Researcher: The target is 1,4-dihydroxy-2-naphthoyl-CoA hydrolase from Oscillatoriales. The site spans several strands and nearby loops, and the binder is a nanobody.

Target sequence: MTDLGYIYKRTIRFQDTDAAGVVYFANILAICHEAYEASLNQAGINLKSFFVNPDFAIPIVHASVDFRFPLFCGDQILIELNSEIINENSFKIQYEIGLDNSNQLIAEAITKHICINPKTRQRQPLPSAIIHWLEKA

Starting nanobody: EVQLVESGGGLVQPGGSLTLSCAASGFSVSRYTMAWYRQAPGKKRELVAGIHRDGQTLYMDSVKGRFTISRDNAKNSVYLQMNSLRAEDTAVYYCAASKMFYSDEKYWGQGTLVTVSS

Here is the predicted structure of the unmutated complex.
Amino acid sequence: MTDLGYIYKRTIRFQDTDAAGVVYFANILAICHEAYEASLNQAGINLKSFFVNPDFAIPIVHASVDFRFPLFCGDQILIELNSEIINENSFKIQYEIGLDNSNQLIAEAITKHICINPKTRQRQPLPSAIIHWLEKA
Amino acid sequence: EVQLVESGGGLVQPGGSLTLSCAASGFSVSRYTMAWYRQAPGKKRELVAGIHRDGQTLYMDSVKGRFTISRDNAKNSVYLQMNSLRAEDTAVYYCAASKMFYSDEKYWGQGTLVTVSS
């Protein structure tokens, strides 16, 4: 199977949950970020050099999550993502989190990303590797 | 005009096989998540199998190992190979297209009936 990383499967771990036994809300965004990382990696982007790069940085400037149902340790989830360009300097990712083999939508999230020069912090065009990743999305 | 047309349904004996086809027009199947759903009488429509534009597939547990979803971008079509059919697989099968599996904004085909009976 050809994998470009638009679907990320994962089992909810004990460490993802809080004292009430459900996934802590902030961990949903961290889990979505795992899906983002997996998608970049599948497209051939080296994560070490991507996240620590002298020529560009791509911070998240907006994040939101809508929760519908709780997640518990042992739940098998899938995350589907859809990435799209906003303009020459920025893109967004939409995430849907569901239970594996289910029509049940558990949560959805959005992150918005901008490309900046790390030294000046001025916005700059997205790197070609990200443009290529977006065109495949 | 966006259109999805299913074919290949019919009557089959338990243990038999069928291949369902979904021909798409008005868009490219390579740019959408494509899925097969089914609805038995008196039951809710349920996801059977899906294929994302990057080729990743997923299946409901009851069909894993028996059903295979595939996509042919050149023919702009999606297929569901159904093997080892059982009475509980009897349903109207629908092809669907969307950006994401759980999106309420889906394009649907008309459905094709699969009956598994002696």

Modeller: All structures and binding outcomes here are computed predictions, not assay measurements. Numbering runs sequentially along each chain, without an antibody scheme, and substitutions are always in the binder.

Researcher: What does T33I+M100D, in CDR1 and CDR3, do to the start?

Modeller: It is predicted to impair binding, so the start remains the running best. Originally, T33 hydrogen-bonds to target E80, while M100 lies against target E80, L81, N82, Q94, Y95 and E96. The variant cannot be placed reliably. Aspartate may be repelled by the glutamates, but isoleucine also gives up a hydroxyl, so neither takes sole blame.

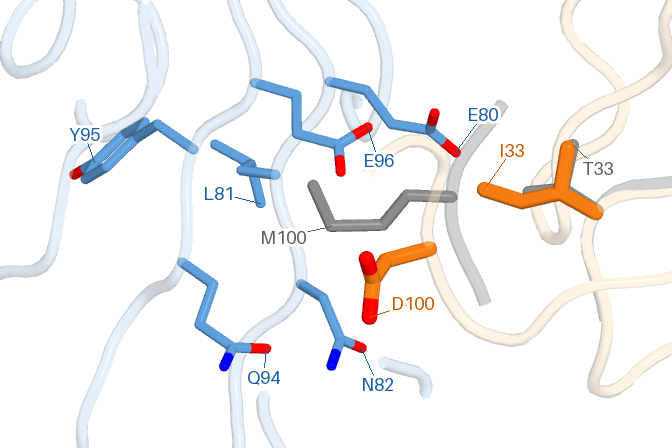
T33I+M100D overlaid on the earlier pose near target E80, N82 and E96, with old side chains gray, new ones orange and target residues blue. Throughout, dashed lines are the polar contacts of just the one model drawn; the text counts only contacts that most of the models share.

Researcher: What about F101I in CDR3?

Modeller: This is predicted to improve binding and becomes the running best. The residue keeps its backbone hydrogen bond to target E80 and adds one to target E96. Elsewhere, binder L47, H52 and Q56 gain contacts with target N103, L78 and K9, respectively. A smaller side chain may let the loop settle closer.

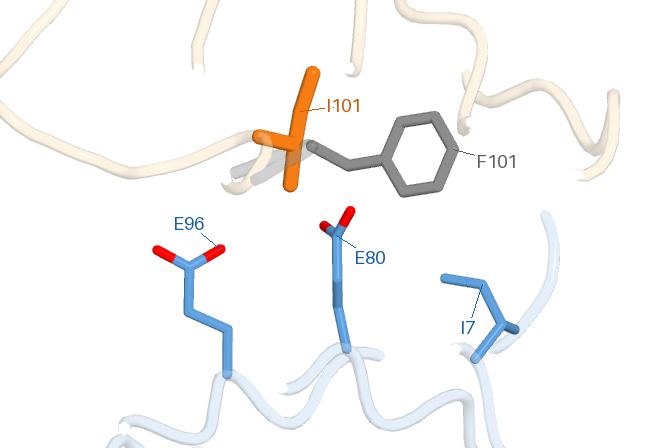
F101I beside target I7, E80 and E96.

Researcher: And H52Y in CDR2?

Modeller: Tyrosine is predicted to stabilize the complex and is carried forward. Histidine touches target I7 and L78 and hydrogen-bonds to target E80; tyrosine rests against all of them without that bond. Its larger ring may cover this partly hydrophobic patch better, although binder L47 loses its bond to target N103.

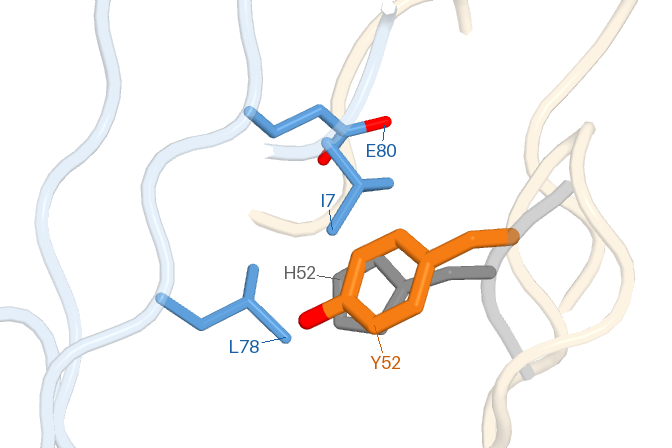
H52Y with target I7, L78 and E80.

Researcher: How does Y102T in CDR3 fare?

Modeller: It is predicted to impair binding severely, so tyrosine stays. Y102 lies against target E96 and L105 and hydrogen-bonds to target E96, N103 and Q104. Threonine still reaches most of these, but the bonds to N103 and Q104 disappear, as does binder I101's backbone bond to E96. The ring probably helps seat neighbouring CDR3 residues.

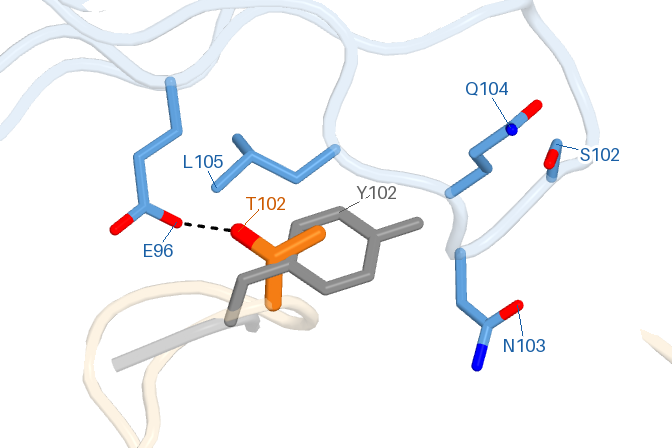
Y102T near target E96, N103, Q104 and L105.

Researcher: What happens with T33P+I101M?

Modeller: Together they are predicted to improve binding, giving a new running best. Proline trades threonine's hydrogen bond to target E80 for a glancing contact, while methionine preserves the backbone bonds to target E80 and E96. Binder L47 regains its bond to target N103. Proline might stiffen CDR1, but the contributions cannot be separated.

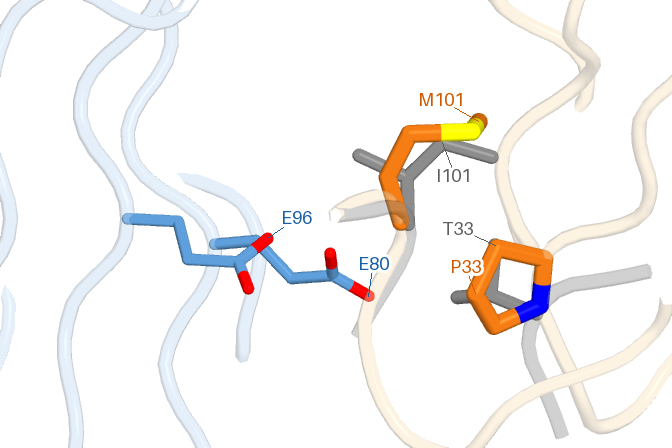
T33P+I101M with target E80 and E96.

Researcher: And D54N+Q56S, both in CDR2?

Modeller: This design is predicted to stabilize the complex, and both substitutions are kept. Position 54 still touches target I7. Serine retains glutamine's hydrogen bond to target K9 but loses its packing against target K9 and L78. Removing a negative charge may suit this acidic surface, though the contacts alone do not explain the gain.

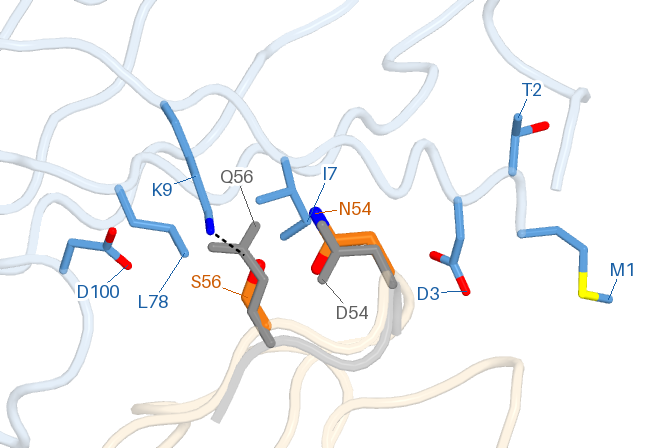
D54N+Q56S near target I7, K9 and L78.

Researcher: What does S103G in CDR3 do?

Modeller: It is predicted to destabilize the complex greatly and is dropped. Serine only grazes target E96; glycine has no lasting contact, and the binder shifts. So faint a contact hardly explains the loss. Glycine's flexibility may instead unsettle the loop.

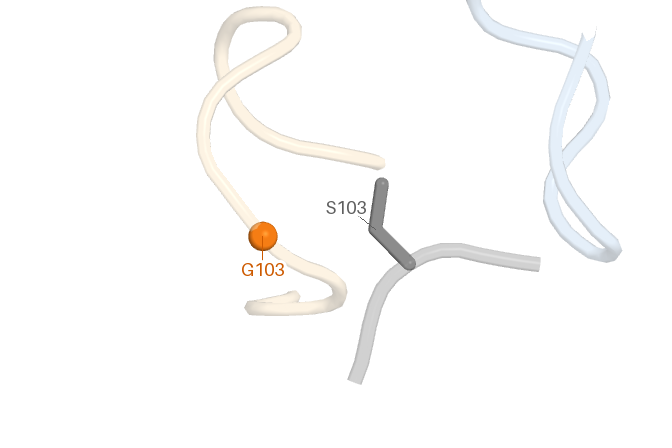
S103G, with the earlier binder overlaid on the new pose.

Researcher: How about Y32L+S103N, in CDR1 and CDR3?

Modeller: The pair is predicted to impair binding sharply, leaving the running best unchanged. Binder Y32 and S103 merely brush target D3 and E96, respectively, yet the variant has no dependable placement. Those contacts do not account for the result.

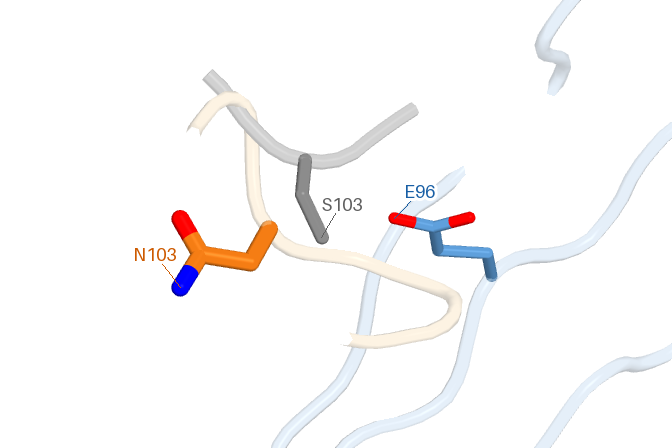
S103N overlaid on the earlier pose beside target E96.

Researcher: What about P33H?

Modeller: Histidine is predicted to destabilize the complex markedly, so proline stays. It lies against target E80 and hydrogen-bonds to it, where proline hardly reaches, while binder Y102 loses its bond to the target N103 backbone. The contacts give no clear cause; extra bulk or altered loop shape may outweigh the added bond.

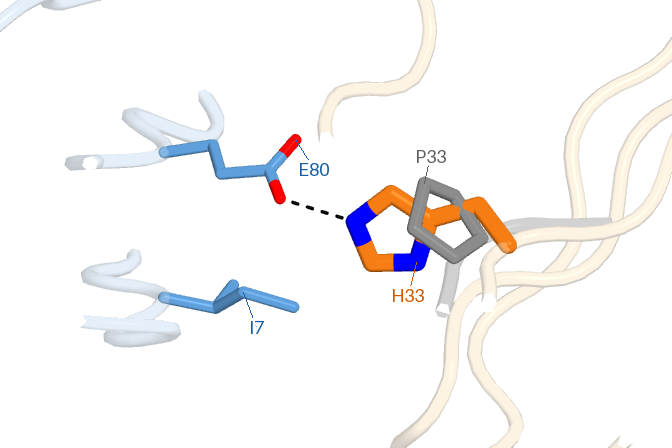
P33H beside target I7 and E80.

Researcher: And R53Q+M100Y, in CDR2 and CDR3?

Modeller: These are predicted to impair binding heavily, and neither is kept. In the running best, R53 hydrogen-bonds to the target G5 backbone and M100 lies across the strands. The variant's position is too uncertain to assign contacts. A rigid ring may fit poorly where methionine can bend, but R53Q could contribute.

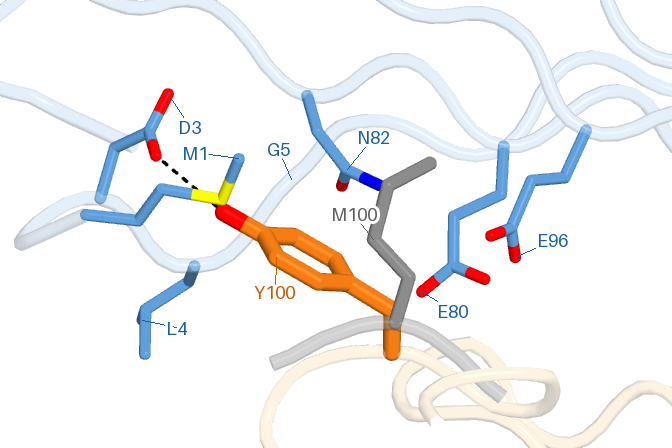
M100Y with target E80, N82 and E96.

Researcher: What does L58V in CDR2 change?

Modeller: Predicted binding is about the same, and leucine stays. Both side chains rest on target N101, S102 and N103, suggesting that this loop accepts a shorter aliphatic group. Binder R53 and K64 gain contacts, while Y102 loses its bond to the target N103 backbone.

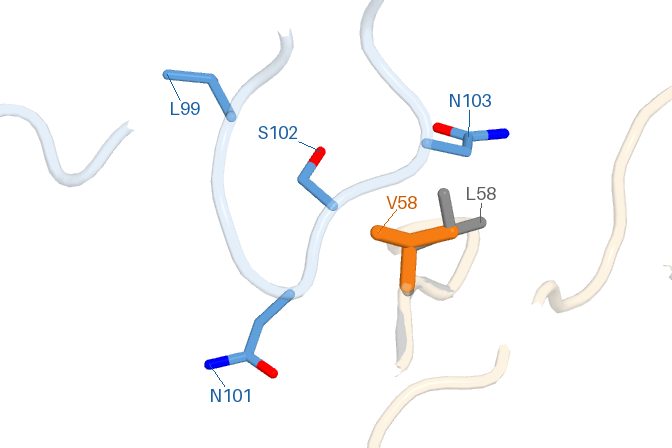
L58V beside target N101, S102 and N103.

Researcher: How does Y52F compare?

Modeller: It is predicted to destabilize the complex substantially and is set aside. Phenylalanine still meets target I7, L78 and E80, but the binder shifts, breaking the bonds from L47 to target N103 and from S56 to target K9. The hydroxyl appears to matter for positioning, although it has no modelled hydrogen bond to the target.

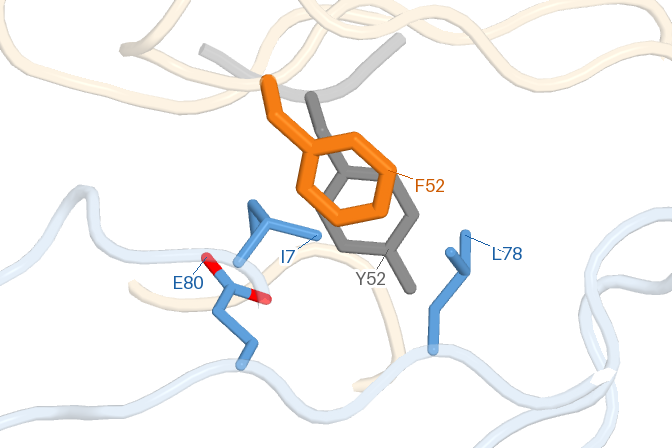
Y52F with target I7, L78 and E80.

Researcher: What about Y32L alone?

Modeller: It leaves predicted binding essentially unchanged and is not adopted. The faint contact with target D3 disappears without evident cost. This points to S103N, alone or in combination, as the problem in Y32L+S103N.

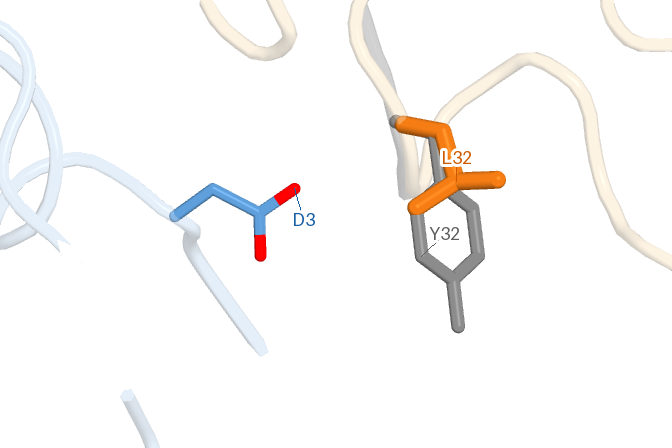
Y32L near target D3.

Researcher: And N54Y+S103N?

Modeller: This design is predicted to impair binding severely and is discarded. The nanobody docks differently: position 54 leaves target I7 for a patch including target L78, E80, E96 and L105, while binder N103 bonds to the target L4 backbone, far from serine's former role beside target E96. Extensive new contacts need not mean a better fit, and either substitution could be responsible.

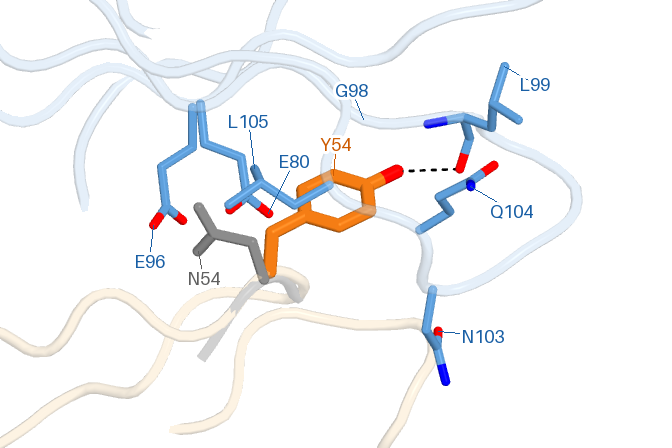
N54Y near target E80, E96 and L105, with the earlier binder overlaid on the new pose.

Researcher: What happens with R53K?

Modeller: The complex is predicted to be about as stable, and arginine stays. Lysine loses the packing and hydrogen bond at target G5 and only skims target L4 and Y6. Arginine's contact therefore seems dispensable, at least with the positive charge preserved.

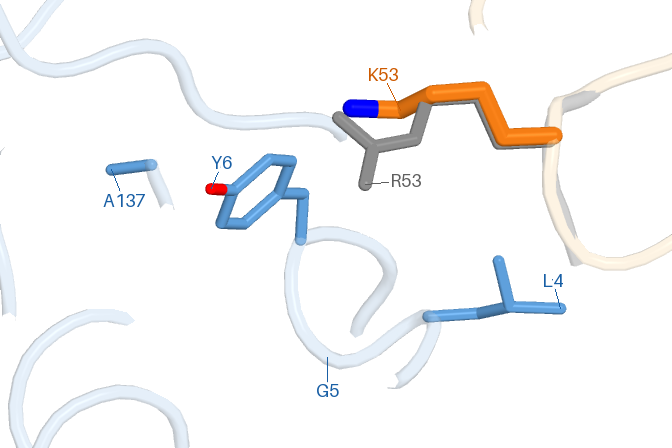
R53K near target L4, G5 and Y6.

Researcher: How about Y32F+Y52F?

Modeller: They are predicted to destabilize the complex greatly, so both tyrosines remain. F32 loses the light contact with target D3, while F52 still meets target I7, L78 and E80. The binder again shifts and loses the L47 and S56 hydrogen bonds, so Y52F is probably sufficient to explain this.

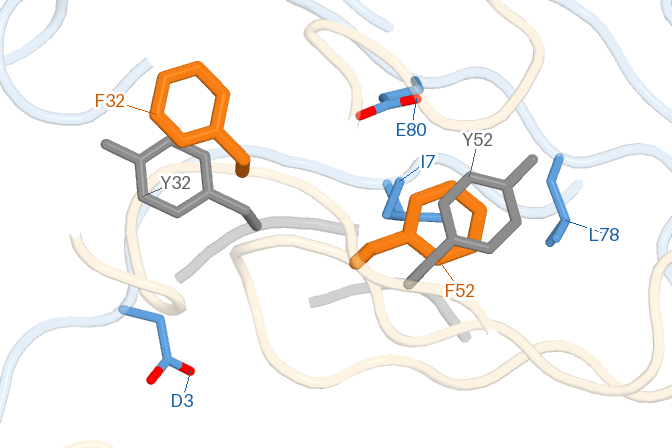
Y32F+Y52F with target D3, I7, L78 and E80.

Researcher: What does M100L+Y102V do?

Modeller: It is predicted to impair binding strongly and is not retained. No reliable arrangement emerges to replace M100's spread across the strands and Y102's contact with target E96 and L105. Shorter, branched side chains may lack the necessary reach despite being hydrophobic, though their separate effects are unknown.

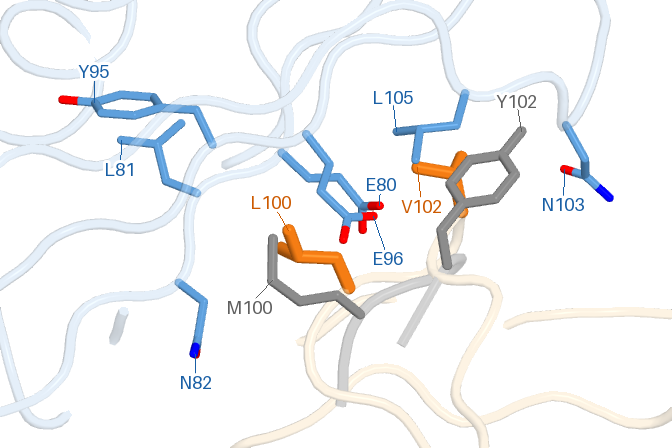
M100L+Y102V near target E80, Y95, E96 and L105.

Researcher: And Y102F?

Modeller: Predicted binding holds roughly level, so the running best stands. Phenylalanine keeps the backbone bond to target E96 and the packing against target E96 and L105, and it touches target N103 without tyrosine's hydrogen bond. Taken with Y102T, this suggests that the ring matters more than the hydroxyl here.

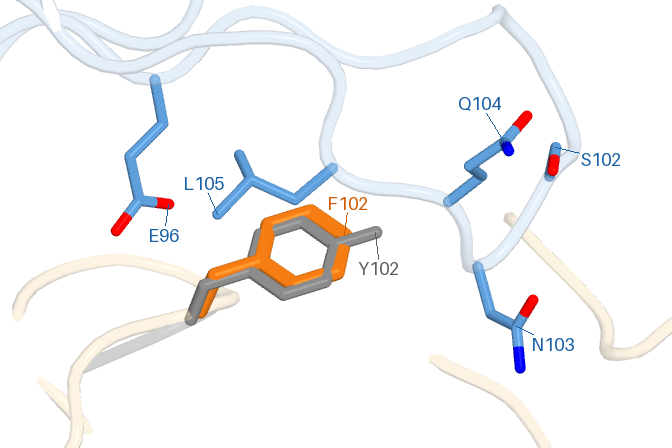
Y102F beside target E96, N103 and L105.

Researcher: Which design is best overall?

Modeller: The one carrying T33P+H52Y+D54N+Q56S+F101M, which is predicted to improve binding greatly over the start.

Its sequence: EVQLVESGGGLVQPGGSLTLSCAASGFSVSRYPMAWYRQAPGKKRELVAGIYRNGSTLYMDSVKGRFTISRDNAKNSVYLQMNSLRAEDTAVYYCAASKMMYSDEKYWGQGTLVTVSS

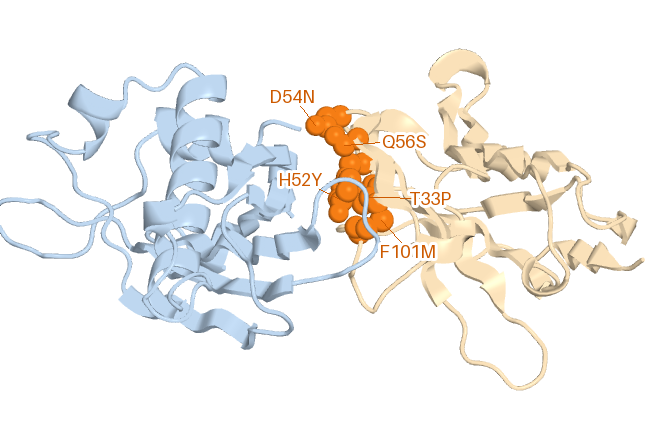
The whole final complex, with the target pale blue, the binder pale orange and side chains that differ from the start as orange spheres.

Researcher: What does this target want from a binder?

Modeller: In CDR3, the predictions favor methionine at 100 across the target strands, backbone bonds from position 101 to target E80 and E96, and an aromatic ring at 102 against target E96 and L105. Isoleucine or methionine serves at 101, and serine is preferred at 103. The case for M100 is less direct, since it changes only in pairs.

In CDR2, they favor tyrosine at 52 over target I7, L78 and E80, with neutral polar N54 and S56, supported as a pair, near target I7 and K9. Leucine or valine at 58 meets the target loop from N101 to N103, which binder L47, Y59 and K64 also hold through hydrogen bonds. Binder positions 32 and 53 tolerate leucine and lysine, respectively.

The predictions argue against histidine at 33, phenylalanine at 52, threonine at 102, and glycine or probably asparagine at 103. They favor keeping the binder's seating intact over simply adding contacts.